Minibinder substitutions against plant pyrroline-5-carboxylate reductase

A methionine on one of the target's helices marks this site, with two alanines beside it and charged residues around the edge. The target is pyrroline-5-carboxylate reductase from green plants (Viridiplantae), the enzyme that completes proline synthesis.

Target sequence: MEILPIPAESFKVGFIGAGKMAESIARGVVASGVLPPNRICTAVHSNLNRRDVFESFGVNVFSTSEEVVKESDVVIFSVKPQVVKKAVTELKSKLSKNKILVSVAAGIKLNDLQEWSGQDRFIRVMPNTPAAVGEAASVMSLGTGATEEDGAIVAMLFGAVGKILKADEKMFDAVTGLSGSGPAYIFLAIEALADGGVAAGLPRELALSLASQTVLGAATMVSKTGKHPGVLKDDVTSPGGTTIAGVHELEKGSFRATLMNAVVAAAKRSRELSQS

Starting minibinder, 73 residues: MMTREEIERLARRALRSPPGSPEVQEALRALAAAFLAGQISMREAWRLLGGNLDLFFALVDVVREQRREERRR

Folding the sequences together gives this model.
Amino acid sequence: MEILPIPAESFKVGFIGAGKMAESIARGVVASGVLPPNRICTAVHSNLNRRDVFESFGVNVFSTSEEVVKESDVVIFSVKPQVVKKAVTELKSKLSKNKILVSVAAGIKLNDLQEWSGQDRFIRVMPNTPAAVGEAASVMSLGTGATEEDGAIVAMLFGAVGKILKADEKMFDAVTGLSGSGPAYIFLAIEALADGGVAAGLPRELALSLASQTVLGAATMVSKTGKHPGVLKDDVTSPGGTTIAGVHELEKGSFRATLMNAVVAAAKRSRELSQS
Amino acid sequence: MMTREEIERLARRALRSPPGSPEVQEALRALAAAFLAGQISMREAWRLLGGNLDLFFALVDVVREQRREERRR
Repeated sequence: MEILPIPAESFKVGFIGAGKMAESIARGVVASGVLPPNRICTAVHSNLNRRDVFESFGVNVFSTSEEVVKESDVVIFSVKPQVVKKAVTELKSKLSKNKILVSVAAGIKLNDLQEWSGQDRFIRVMPNTPAAVGEAASVMSLGTGATEEDGAIVAMLFGAVGKILKADEKMFDAVTGLSGSGPAYIFLAIEALADGGVAAGLPRELALSLASQTVLGAATMVSKTGKHPGVLKDDVTSPGGTTIAGVHELEKGSFRATLMNAVVAAAKRSRELSQS
Repeated sequence: MMTREEIERLARRALRSPPGSPEVQEALRALAAAFLAGQISMREAWRLLGGNLDLFFALVDVVREQRREERRR
């Protein structure tokens, strides 16, 4: 079985749903050079603003989802979860085994997608909202008829907007609790650091800029060096210094336990929602 | 720029090496550079990695990192 090379100009990607996630992925694919914009399409029925957005970076925009499916080798369902069943069911007669089907919808299981579409060449991907800035943390799971070559194509596409990792679908609720909801935990942390900076005498704008850059830098050090975060923490912590004083306050406030519990609670909530 | 034959040799060595080893990292960097230079396609890189999806995910990450480094220059 041959996979069409991602750089090959015969390979086309279509988005069902022209929302922010579709926009983030399409922009990232174009900007990274994974595909030229004329190999990407979406459908916009009547929203001239969404049409203008996609056309502004060269993506083809059709009036109907059926046109998108017809023109695409990879079809990405990027509609809201509550709309997925309808979208997939309405397109069933246009789907075929010659298409790689992808869903980015939270909480919709591969078994359901395969039942509704009549196709088993389905891949589930769960990105997160930092895809908008090319820093997504995404996971992927293959449906029963999707090959590992299909997975490689989809991994290249989502790699354009961040990191893509393989995960068994059974892990997806835990992933939702960590990286799905995690941006919210980090936005709260950035706000709190900035408030601490203001309390310590910094102007608000400076405090926010330093807080966001500090979080970015620390995360980048973990990912780039491959070192355990505990080692990196020790490396910036001098005896009796300012860093250990701050760390000790975090320990007194049960910082680690609070983050652990947030992840577990969000994962539990995701499981409840996935069980309908 | 490495020759095609050298790239293929590095890939074969990586397939025999433990995950995360220097041999795997050397091969992933060479494959990523070759792809960004237009010397190989991602389909060719997939085949050179023996159809190993975990290695391919790692390659995708290295390509992303190298492209970002080029843009910062």

Every structure and outcome here is a computed prediction, with no assay behind it.

In the starting design, binder Met42 on helix 3 rests on that methionine, target Met156. Binder Trp46, Leu53 and Phe56 surround target Ala152, and Phe57 reaches the neighbouring target strands. Binder helix 4 also supplies salt bridges to target Lys166 and Glu135 and hydrogen bonds to the backbone of target Ala31 and Ser32.

Each mutant is made from, and compared with, the best design so far, called the parent. Residues belong to the binder unless marked as the target's.

1. R43L with D54W probably impairs binding. In the parent, Arg43 on helix 3 has no stable partner, while Asp54 on helix 4 forms a salt bridge with target Lys166. Tryptophan replaces that negative charge with bulk, a plausible cost, but the mutant cannot be placed reliably on the target, so its contacts are unknown. The parent stays.

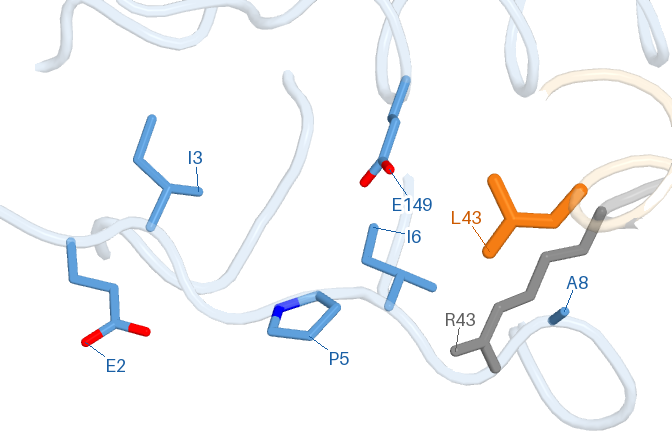
R43L with target residues including Ile6, Ala8 and Glu149, showing the old side chain in gray, the new one in orange and the target's residues in blue. These views use one predicted model apiece and draw its polar contacts as dashes; the text counts only contacts that most of the models share.

2. For the L53V and D61L mutant, the prediction is weaker binding. Both positions lie on helix 4, where Leu53 rests against target Glu148 and Ala152 and Asp61 only grazes target Lys163. Valine is shorter and less suited to a helix, so it may fill that space poorly. No dependable model of the complex emerges, and neither substitution is kept.

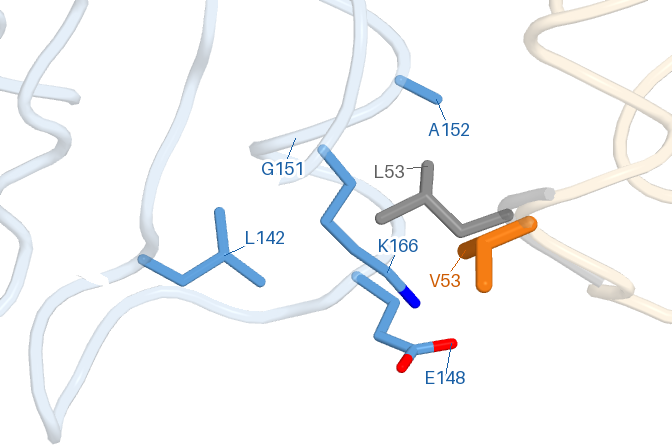
L53V, laid onto the parent's pose, near target Leu142, Glu148, Gly151 and Ala152.

3. When introduced into this binder, S41T and F57Y are predicted to impair binding. Ser41, in a loop, makes no lasting contact, whereas Phe57 on helix 4 lies against target Met140, Ala155, Ile164, Leu165 and Lys166. A tyrosine hydroxyl may be costly to bury on this largely nonpolar patch, although the mutant's placement is too uncertain to tell. The pair is dropped.

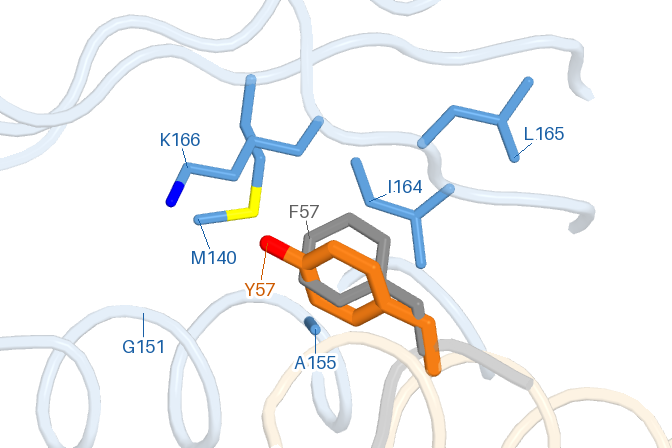
F57Y beside target Met140, Ala155, Ile164 and Lys166.

4. R47K with F56Y is expected to weaken binding. Arg47 on helix 3 has no consistent target contact, which points to Phe56 on helix 4 and its contact with target Ala152. An alanine methyl offers no hydrogen bond to an added hydroxyl. This remains an inference, since the mutant has no settled bound position, and the parent is retained.

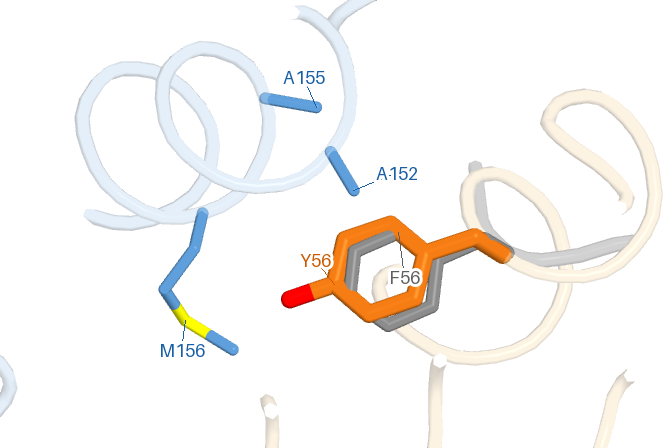
F56Y with target Ala152, Ala155 and Met156.

5. The L53R and R68A mutant binds worse in the prediction. On helix 4, a charged side chain replaces the leucine lying against target Glu148 and Ala152, and alanine cannot keep Arg68's salt bridge to target Glu135. Either change could be responsible, and there is no trustworthy complex to inspect. Both are discarded.

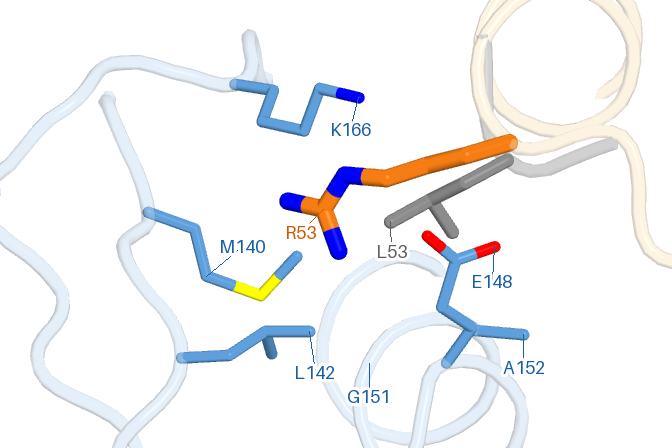
L53R, overlaid on the parent's pose, among target Met140, Leu142, Glu148 and Ala152.

6. In this binder, W46Y and R71E reduce predicted binding. Trp46 on helix 3 covers target Glu148, Glu149 and Ala152, and Arg71 on helix 4 hydrogen-bonds to the backbone of target Ala31. Tyrosine offers a smaller ring, and glutamate cannot stand in as a hydrogen-bond donor. The mutant's docking is unresolved, the two effects cannot be separated, and the parent stands.

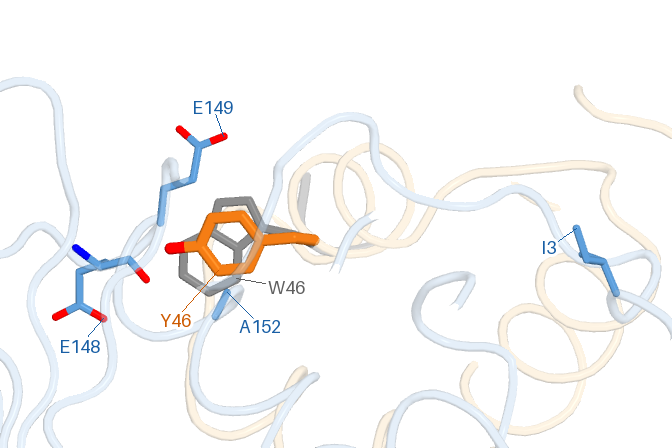
W46Y near target Glu148, Glu149 and Ala152.

7. F35Y with R64N is predicted to impair binding. Phe35 on helix 2 has no regular partner in this parent. Arg64 on helix 4 pairs with target Glu135, hydrogen-bonds to the backbone of target Gly134 and lies against target Gly162. Asparagine lacks both its reach and its charge, which makes R64N the likelier cause, though the new contacts cannot be established. Neither substitution is carried forward.

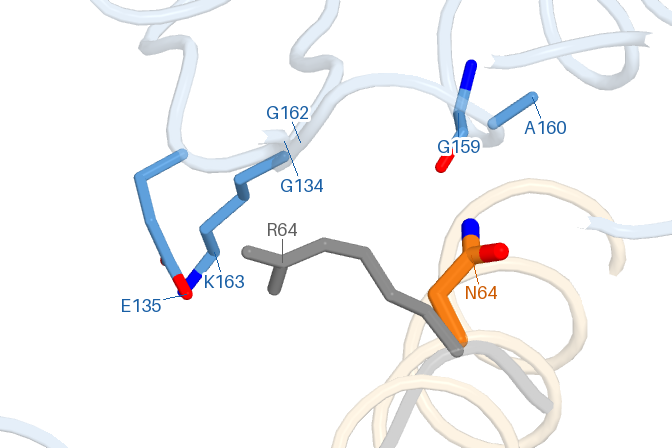
R64N with target Gly134, Glu135 and Gly162.

8. For the F56S and R64K mutant, modelled binding is worse. Serine removes the ring that covers target Ala152. Lysine keeps a positive charge for target Glu135 but lacks arginine's flat guanidinium group, which can engage several partners at once. Either loss may matter, and no reliable binding mode is found. The parent is unchanged.

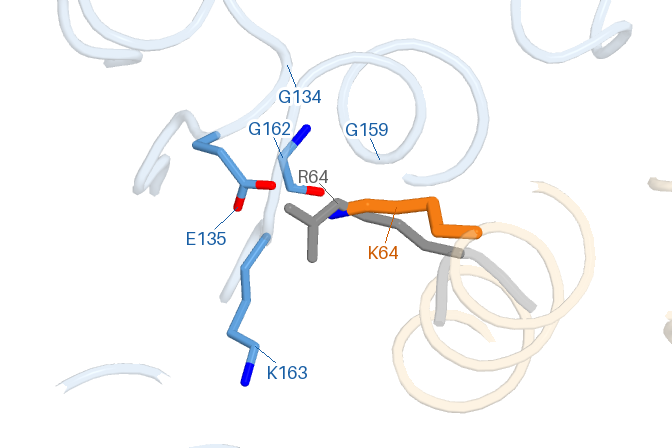
R64K beside target Gly134, Glu135, Gly159 and Gly162.

9. Introduced together, D54E and F57H are expected to impair binding. Glutamate keeps the charge that Asp54 presents to target Lys166, on a longer side chain. Histidine puts a polar ring where Phe57 meets target Met140 and Ile164. As with F57Y, added polarity is a reasonable suspect, but the mutant's position on the target is uncertain. The pair is rejected.

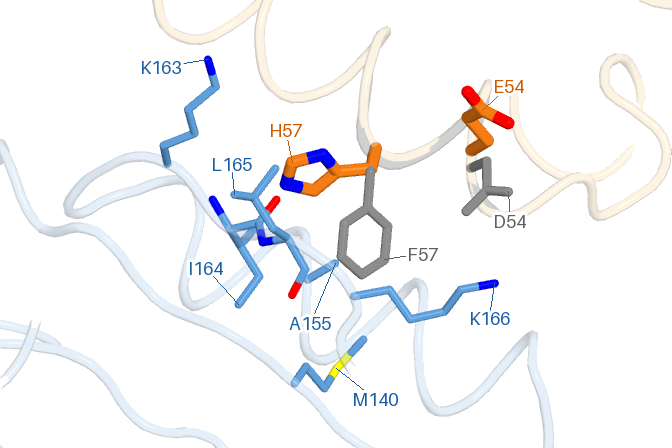
F57H and D54E, laid onto the parent's pose, with target Met140, Ile164 and Lys166.

10. M42I with D61E is predicted to improve binding greatly. Met42 on helix 3 touches only target Met156, whereas Ile42 also reaches target Phe11 and Ile153. Glu61, like the aspartate before it, just brushes target Lys163. Elsewhere, Phe35 and Phe56 gain contact with target Met156 and Arg43 forms a salt bridge with target Glu149, while Arg64 loses its hydrogen bond to target Gly134. The branched isoleucine seems to seat better in this hydrophobic cluster, although neither substitution is tested alone. This mutant becomes the parent.

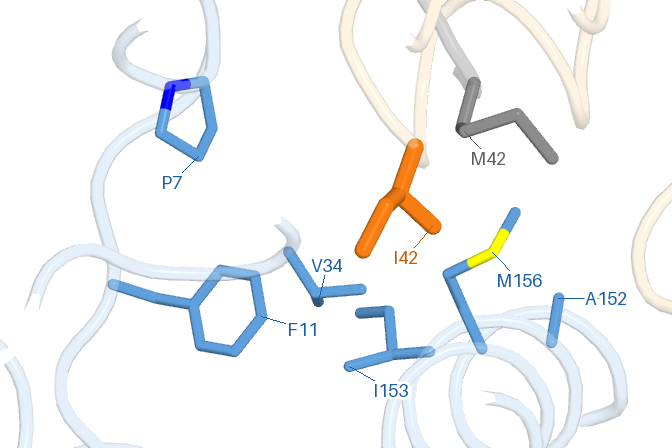
M42I among target Phe11, Val34, Ile153 and Met156.

11. The S41H and R67I mutant is a weaker binder by computation. In the new parent, loop residue Ser41 sits against target Ala8 and Glu9, which histidine only skims. On helix 4, Ile67 still touches target Ser32 but loses the arginine's hydrogen bond to that residue's backbone. Both losses plausibly contribute, and the parent is kept.

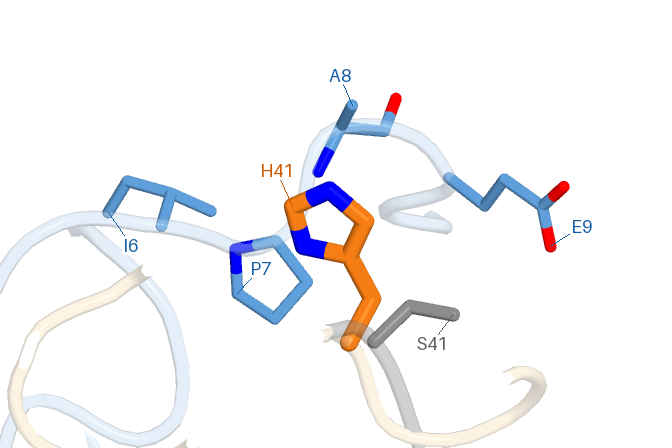
S41H near target Ile6, Pro7, Ala8 and Glu9.

12. When introduced into the parent, S41G and F57I improve predicted binding. Gly41 retains only a faint contact with target Glu9. Ile57 keeps target Met140 and Lys166 but gives up target Ala155, Ile164 and Leu165. Leu53 gains target Met140 and Gly151, while Ile42 loses target Ile153 and Val63 loses target Met156. A smaller nonpolar residue at 57 may let Leu53 settle in, but the contacts do not clearly explain the gain. Both substitutions are carried forward.

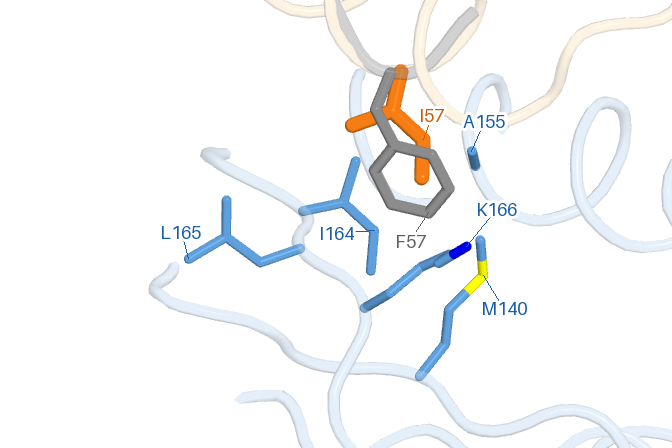
F57I with target Met140, Ala155, Ile164 and Lys166.

13. I42V with F56D is expected to impair binding severely. Val42 keeps target Met156, trades target Phe11 for Ile153 and makes a backbone hydrogen bond to target Glu9. Asp56 stays against target Ala152 but loses target Met156. Placing a carboxylate on this nonpolar helix face is probably expensive, and new links from Glu44 and Arg47 to target Glu9 do not rescue the mutant. The parent remains.

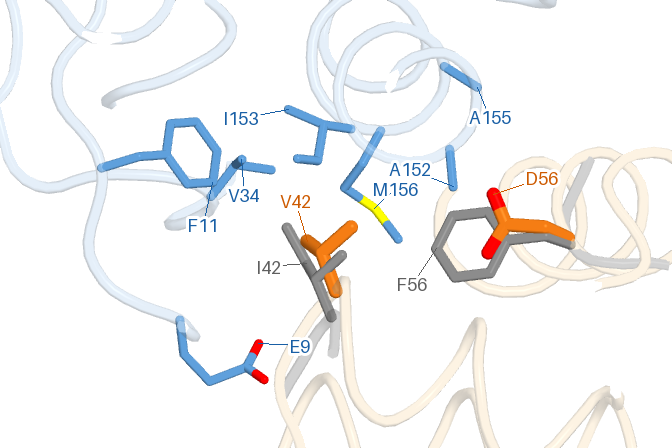
I42V and F56D near target Glu9, Phe11, Ala152 and Met156.

14. For the L53H and R68M mutant, predicted binding is far worse. Leu53 now nestles among target Met140, Leu142, Glu148, Gly151, Ala152 and Lys166, where a rigid polar ring may fit badly. Methionine cannot keep Arg68's salt bridge to target Glu135. As in mutant 5, these positions change together and no credible complex results, so the cause cannot be assigned. Neither substitution is kept.

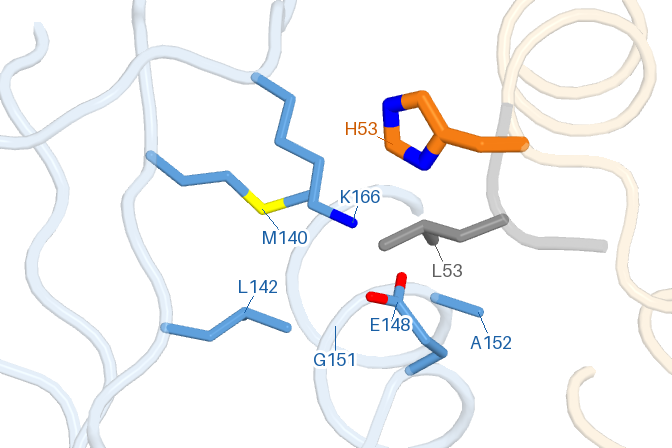
L53H among target Met140, Leu142, Glu148, Gly151 and Ala152.

15. In this binder, V60L and R64E, both on helix 4, sharply reduce modelled binding. Leu60 touches target Ala155 and Met156 just as valine does. Glu64 loses the arginine's salt bridge to target Glu135 and its contacts with target Gly162 and Lys163. The binder shifts, pulling Phe35 and Phe56 off target Met156 and Ile42 off target Phe11. Charge reversal near target Glu135 is the likely cause, though leucine's extra bulk may contribute. The pair is dropped.

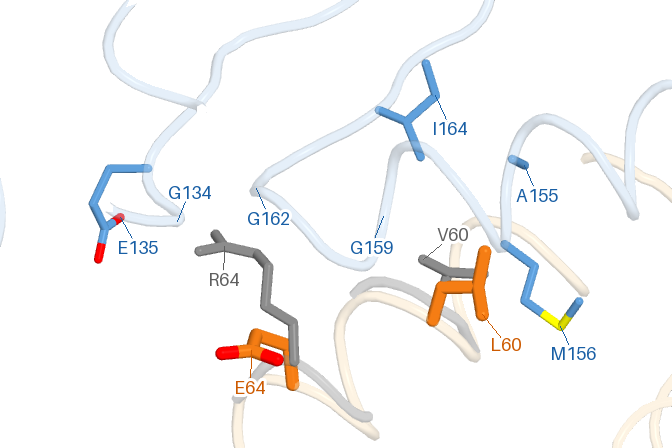
V60L and R64E with target Glu135, Ala155, Met156 and Gly162.

16. F35Y with W46F is predicted to improve binding. On helix 2, Tyr35 keeps target Met156 and loses target Ile6. On helix 3, Phe46 covers target Glu148, Glu149 and Ala152 as tryptophan does. Ile42 regains target Ile153, and Arg43 now lies against target Glu149, so the smaller ring may let helix 3 fit more closely. Neither substitution can take sole credit, but the result supports the idea that R64N is the liability in mutant 7. Both are kept.

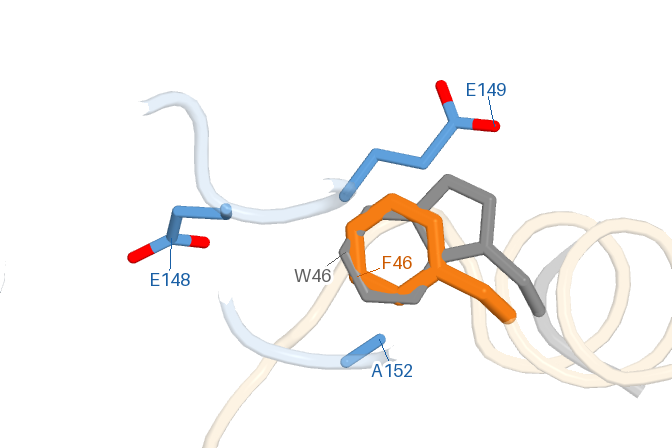
W46F beside target Glu148, Glu149 and Ala152.

The best design overall is mutant 16, which carries F35Y, S41G, M42I, W46F, F57I and D61E. It is predicted to bind far better than the starting design, and its interface is modelled with confidence.

Final sequence: MMTREEIERLARRALRSPPGSPEVQEALRALAAAYLAGQIGIREAFRLLGGNLDLFIALVEVVREQRREERRR

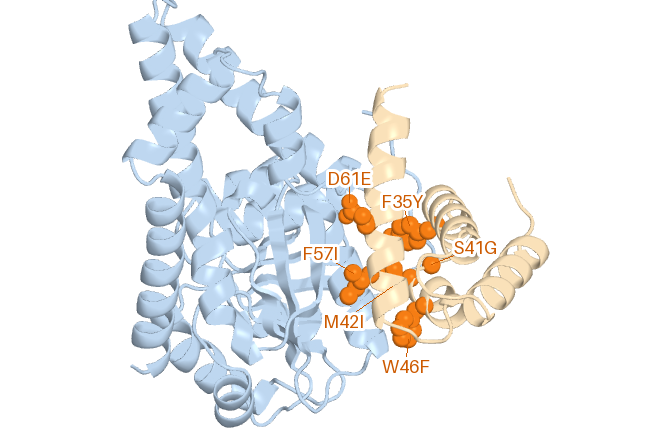
The final complex, with the target in pale blue, the binder in pale orange and the side chains that differ from the start as orange spheres.

The predictions favor a hydrophobic centre over target Ala152 and Met156, with the caveat that every substitution is tested as part of a pair. Tyr35, Ile42, Phe56 and Val60 surround target Met156, and Ile42 extends to target Phe11 and Ile153. Phenylalanine suffices at 46, while Leu53 and Ile57 cover target Met140, so the larger starting rings at 46 and 57 appear unnecessary.

Around that centre, the predictions favor complementary charges: Arg43 for target Glu149, Asp54 for target Lys166, and Arg64 and Arg68 for target Glu135. Arg67 and Arg71 add hydrogen bonds to the backbone of target Ser32 and Ala31. The changes to avoid, on this evidence, are polar or charged groups at 53, 56 and 57, a shorter side chain at 53, and replacement of the edge residues that make these polar contacts, especially Arg64.